# Minibinder variants against a Streptomyces single-stranded DNA-binding protein

The target is single-stranded DNA-binding protein from Streptomyces.

Target sequence: MNETVVTLVGHVATQIDYRETPNGPAARFRFAVRPRFYDRQKEAWTDGATSFYTVWARRSLAANLAASVSVGEPLVLHGRLRVRDEQGEGQRWVSAEIDVLAAGHDLSRGTAAFRRVATVGAPLTEAQKGSVV

Starting binder sequence: SWEAFFLNFKYDKDWRRFNRLFDKFRFENREKFGKKAMSEEELEEFLEEVAEHPEMQEFKREIQ

Computed backbone of the complex, before any changes:
Amino acid sequence: MNETVVTLVGHVATQIDYRETPNGPAARFRFAVRPRFYDRQKEAWTDGATSFYTVWARRSLAANLAASVSVGEPLVLHGRLRVRDEQGEGQRWVSAEIDVLAAGHDLSRGTAAFRRVATVGAPLTEAQKGSVV
Amino acid sequence: SWEAFFLNFKYDKDWRRFNRLFDKFRFENREKFGKKAMSEEELEEFLEEVAEHPEMQEFKREIQ
């Protein structure tokens, strides 16, 4: 395979747009990444310019992200990077997109509660009820 | 606030238009937001400014 696989560390920048589709659950959102580098002149770590990605998730990962993650939360994403030429409103855009294979909260920035999910299709009516084995 | 971006999209074309507007605003305001890292506070400020932008407000009304 000739796909580019990357790991991104950043923050959810928009609400997760979650949908049930004929091909199963799907989710998409914008993700902000702040690269860090060591500045030898300052002898300190500093941040580079923030970059934005469009994130796509599918199937159980989409459902789990939508149930677990809100805008502003810190994540680690691992997935396939695509660069797309898009056109709209008479303009061309180059967009960086990632099809996520795995995701989790960035525990260097906080804590998260894990809850095991049952088989696909188990209903969660409000908060997850903890009945999942 | 982070809640400024709770948008639900009925059609895929609306999601794509949202992203183009988002990126347009980021590019047009690159002097303020694009030259260095944004703190969490600055990112929240940026997202609020995107949400309150007149073009984004008109877009929100159009997709209701």

All structures, and all effects of replacements on binding, are computed rather than measured.

## Round 1: F46→L

Binder F46, in helix 2, has no assignable contacts because the starting design, the initial baseline, cannot be placed reliably on the target. The leucine variant ranks worse. Its placement is also uncertain, so contacts cannot explain the result.

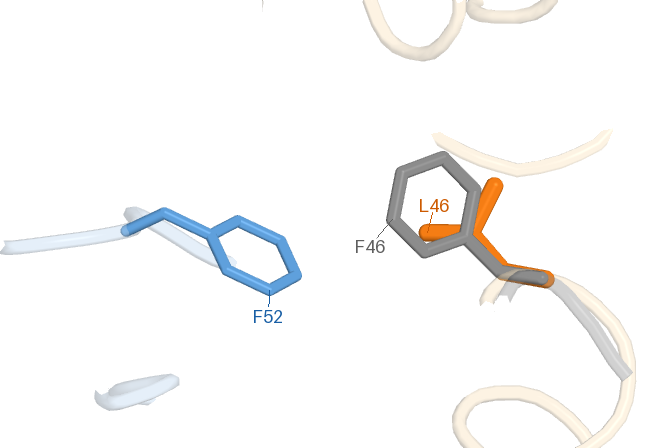
Binder F46→L with target F52, showing the old side chain in gray, the new in orange and the target in blue. Throughout, dashed lines are the polar contacts of just the one model drawn; the text goes by what most predictions agree on, which may be fewer bonds.

## Round 2: M38→N

Binder loop residue M38 likewise has no defined partners. Asparagine leaves the ranking about the same, and the baseline stands, although N38 is modelled against target R34 and D47.

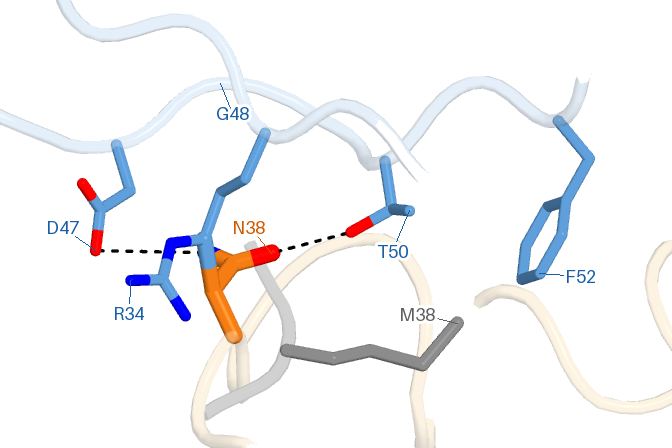
Binder M38→N with target R34, D47, T50 and F52.

## Round 3: F6→N

Asparagine replaces binder F6, another loop residue without assignable contacts. The variant ranks better and becomes the baseline. N6 only grazes target Q15 and V71, so removing the bulky ring may matter more than any new contact.

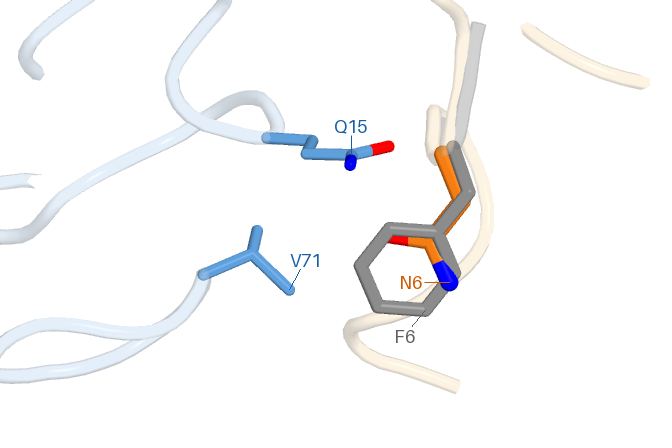
Binder F6→N with target Q15 and V71.

## Round 4: D23→Y

In helix 1, binder D23 forms a salt bridge with target R30. With tyrosine, the design ranks far worse and loses its defined pose. A large neutral ring probably cannot substitute for a carboxylate paired with arginine.

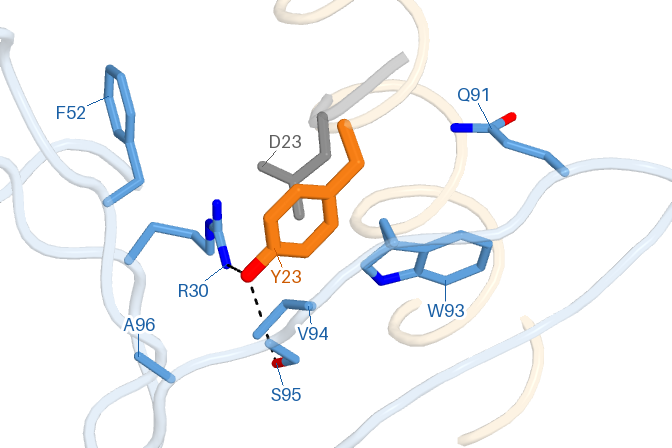
Binder D23→Y with target R30, F52 and W93.

## Round 5: R26→V

Binder R26, in helix 1, lies against target F52. Valine ranks better and is carried forward. It keeps that contact, while binder N19 gains a hydrogen bond to target T54. A nonpolar side chain plausibly suits this aromatic surface better than a charged one.

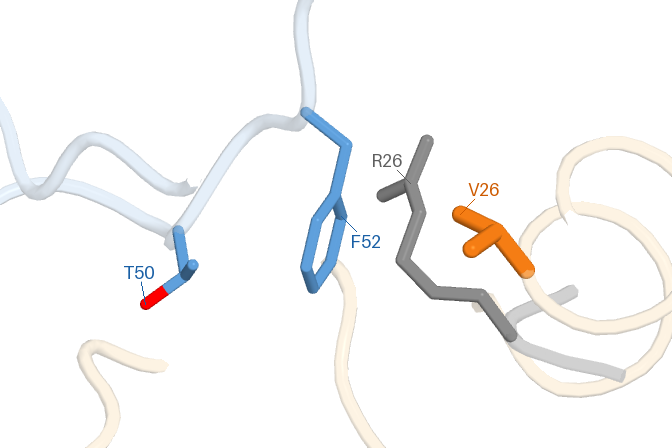
Binder R26→V with target T50 and F52.

## Round 6: E40→D

Binder E40, in helix 2, rests on target H11. Shortening it makes little difference to the ranking, and glutamate stays. D40 forms a salt bridge with target R109, and binder F33 takes over from M38 against target F52, suggesting that gains and losses cancel.

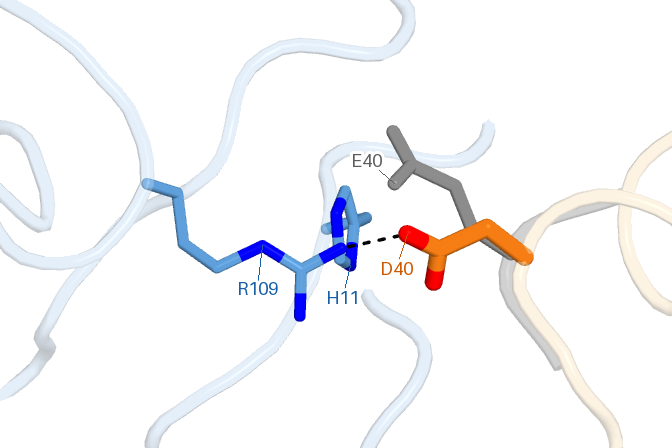
Binder E40→D with target H11 and R109.

## Round 7: K35→F/S39→Q

Binder loop residues K35 and S39 lightly brush target A49 and R34, respectively. The pair of replacements ranks far worse, with no reliable pose. Such marginal contacts do not explain the drop, and neither replacement can be singled out.

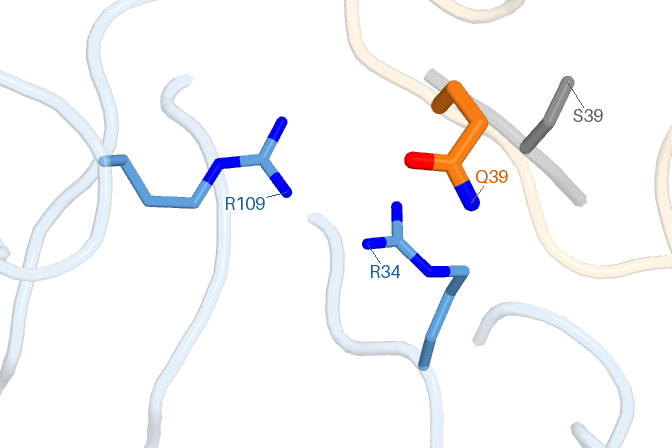
Binder S39→Q with target R34 and R109.

## Round 8: N6→E

Binder loop residue N6 just reaches target Q15. Glutamate ranks worse. E6 sits more fully against Q15, but binder W15 trades target D17 and T54 for F29, and binder N19 loses its hydrogen bond to target R30. The disturbance along helix 1 may outweigh the local gain.

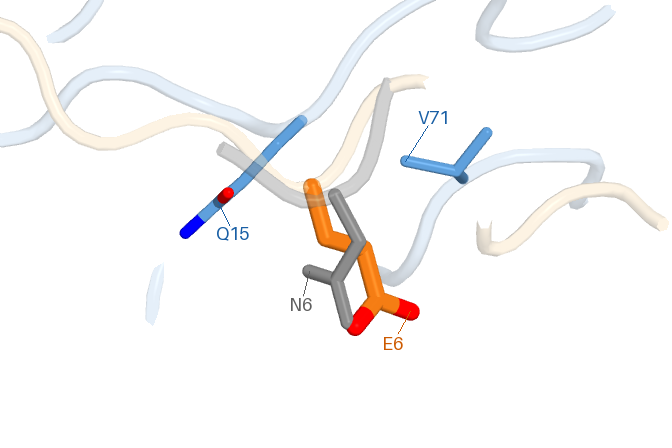
Binder N6→E with target Q15 and V71.

## Round 9: V26→W/K36→F

Binder V26 contacts target F52, while K36, in a binder loop, skims target G48, A49 and T50. Together the replacements rank worse. W26 covers target T50 and F52, and F36 makes a backbone hydrogen bond with A49. Elsewhere, binder W15 leaves target D17, binder N19 loses its bond to target R30, and binder R16 approaches the similarly charged target R84. Added bulk may shift helix 1, though either replacement could be responsible.

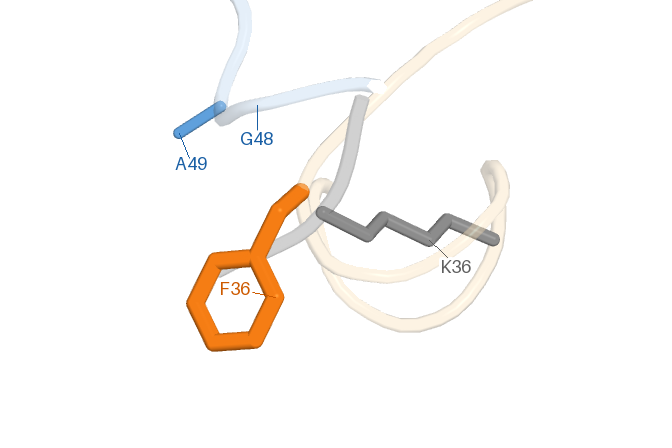
Binder K36→F with target G48 and A49.

## Round 10: N19→E/F46→V

Binder N19, in helix 1, hydrogen-bonds to target R30 and T54, and binder F46 touches target F52. The variant ranks level with the baseline and is not kept. E19 retains the T54 bond and meets target W93, but lies near the acidic E97. V46 has no steady partner. Rearrangements elsewhere, including binder W15 settling on target F29 and R30, may offset the losses.

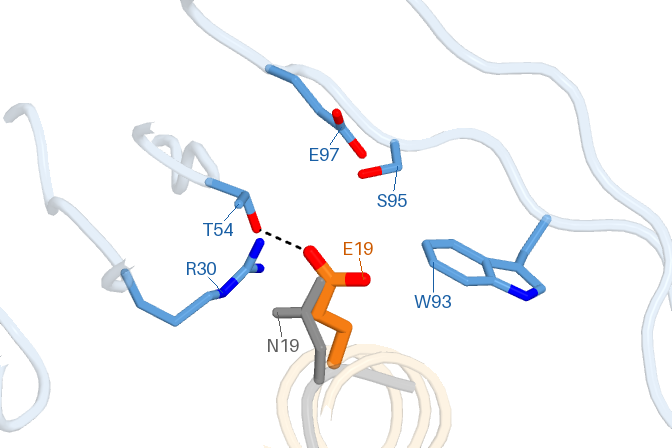
Binder N19→E with target R30, T54, W93 and E97.

## Round 11: W15→E/R20→I

In helix 1, binder W15 spans target D17, R28, T54 and W56, and binder R20 leans on target W93. This combination ranks far worse and cannot be placed with confidence. Loss of the broad indole surface is a likely cause, although the two replacements are not separated here.

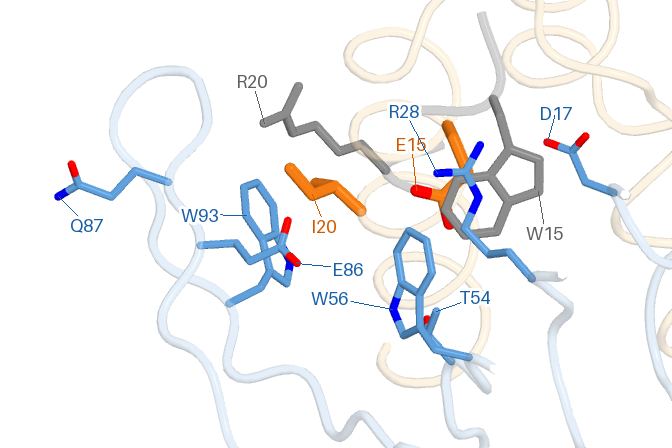
Binder W15→E/R20→I with target D17, R28, T54, W56 and W93.

## Round 12: N6→E/F18→S

Binder N6 grazes target Q15, and F18, in binder helix 1, rests on target T14. The design ranks worse. In a shifted pose, E6 forms salt bridges with target R82 and R84, while S18 makes no steady contact. Binder W2 leaves target V71 and G72, and binder F5 leaves target T14. The new contacts apparently fail to compensate. Because N6→E also ranks worse alone, the contribution of F18→S is unclear.

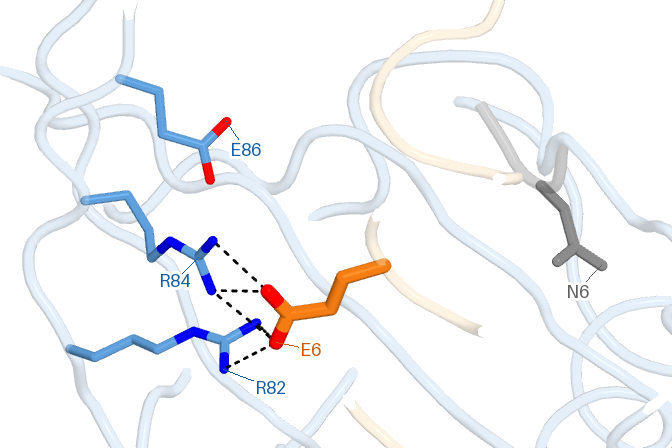
Binder N6→E with target R82, R84 and E86, the old binder superposed on the new pose.

## Round 13: G34→D/L43→H

Binder loop residue G34 scarcely meets target A49, whereas L43, in binder helix 2, nestles against target H11, A32 and F52. Replacing both ranks far worse and leaves no dependable pose. Histidine may be too polar for this largely hydrophobic site, or the loop may need glycine's flexibility.

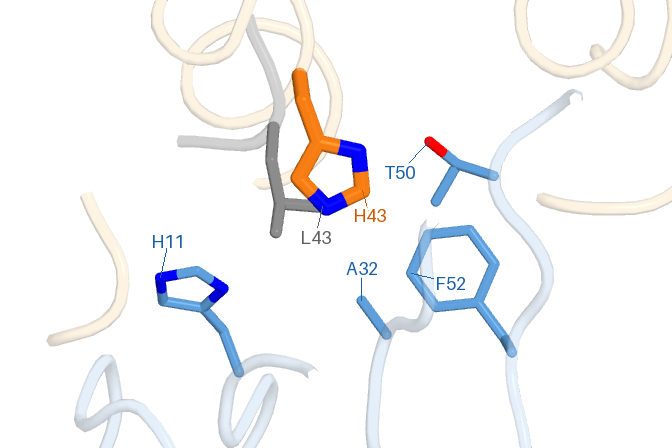
Binder L43→H with target H11, A32 and F52, the variant superposed on the earlier design's pose.

## Round 14: F5→L

Binder loop residue F5 lies on target T14 and shares a backbone hydrogen bond with target Q15. Leucine ranks far better and joins the baseline. L5 only brushes T14, binder N6 settles against Q15, and binder R16 comes near the positive target R28. The smaller side chain may let the loop seat more comfortably, but the contacts do not account for so large a gain.

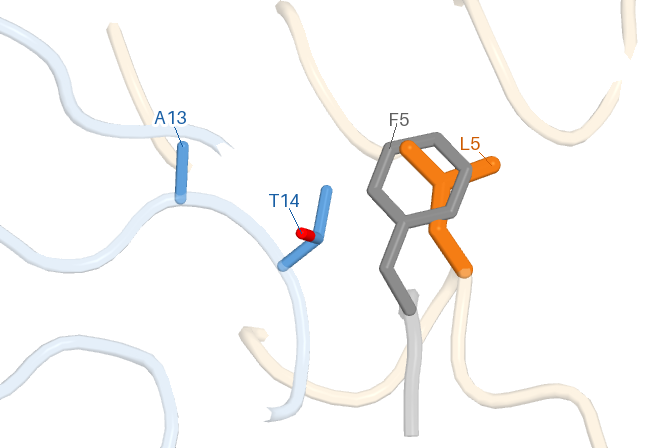
Binder F5→L with target A13 and T14.

## Round 15: W15→A

Binder W15 still lies across target D17, R28, T54 and W56. Trimmed to alanine, it gives a design that ranks far worse. A15 hardly reaches D17 and R28. Binder N8 gains a hydrogen bond to target Q15, but binder N19 loses its bonds to target R30 and T54. The indole thus appears both to cover this surface and to position helix 1.

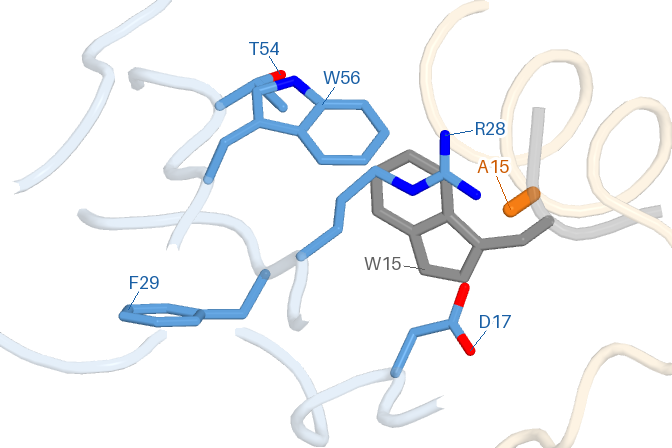
Binder W15→A with target D17, R28, T54 and W56.

## Round 16: F22→E

Binder F22, in helix 1, sits among target T14, R30 and F52. Glutamate ranks far worse, and the pose becomes undefined. Even with an arginine nearby, a negative charge seems a poor exchange for the ring's nonpolar packing.

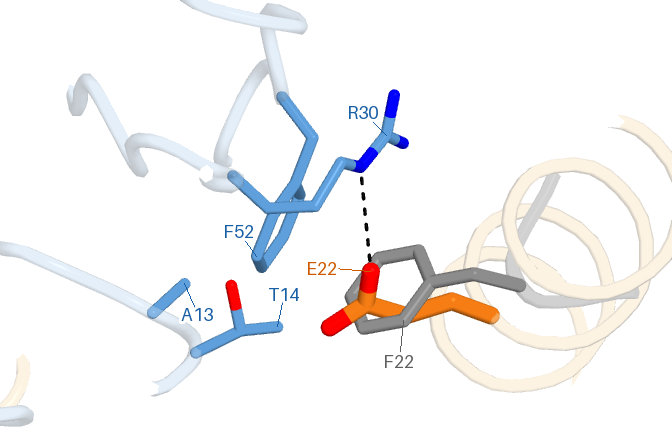
Binder F22→E with target T14, R30 and F52.

## Round 17: R16→L/V26→M

In helix 1, binder R16 lies close to the like-charged target R28, and binder V26 contacts target F52. The variant ranks better, and both replacements are kept. L16 lightly touches target W56, and M26 maintains the F52 contact. Binder W15 and K24 gain packing with target F29 and W93, respectively. Relief of charge repulsion, a better fit of the flexible methionine, or both may contribute.

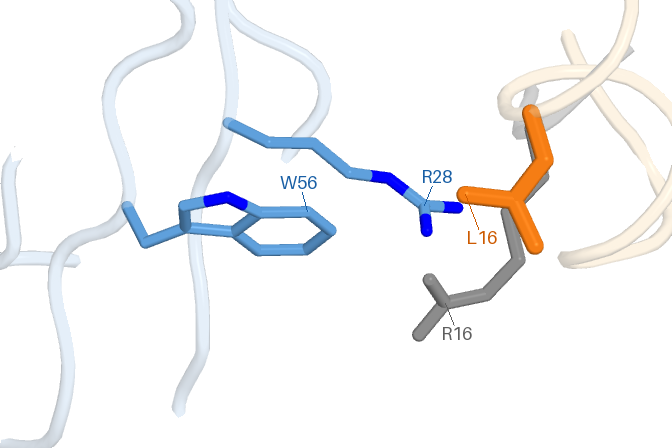
Binder R16→L with target R28 and W56.

## Best design and target preferences

The best design carries F5→L/F6→N/R16→L/R26→M. It ranks far better than the start, and its interface is confidently predicted.

Final binder sequence: SWEALNLNFKYDKDWLRFNRLFDKFMFENREKFGKKAMSEEELEEFLEEVAEHPEMQEFKREIQ

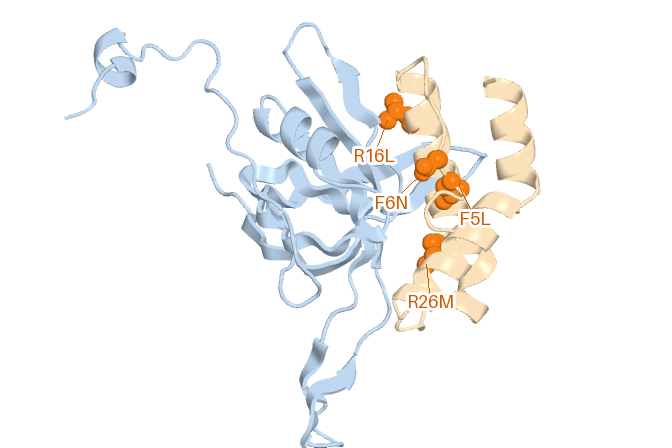
The final complex, with the target in pale blue, the binder in pale orange and side chains that differ from the start as orange spheres.

The predictions favor an interface built on binder helix 1, laid against the target's strands. They call for a large aromatic at binder position 15, over target D17, R28, F29, T54 and W56, and a nonpolar ring at position 22, against target T14, R30 and F52. Binder position 23 supplies an acid for target R30. Replacing W15, F22 or D23 alone sharply weakens predicted binding. Binder N19 adds hydrogen bonds to target R30 and T54, though glutamate is tolerated there alongside F46→V.

Around target F52, the models favor nonpolar side chains, supplied by binder M26, M38, L43 and F46, though not all are shown to be necessary. In the binder's N-terminal loop, leucine is preferred to phenylalanine at position 5, and asparagine to phenylalanine or glutamate at position 6. An uncharged binder residue 16 may help near target R28, but it is tested only together with V26→M.

The predictions disfavor the paired replacements that put aspartate or phenylalanine into the binder loop at positions 34 to 36. They also argue against trading established helix 1 contacts for extra packing or salt bridges at the edge of the interface.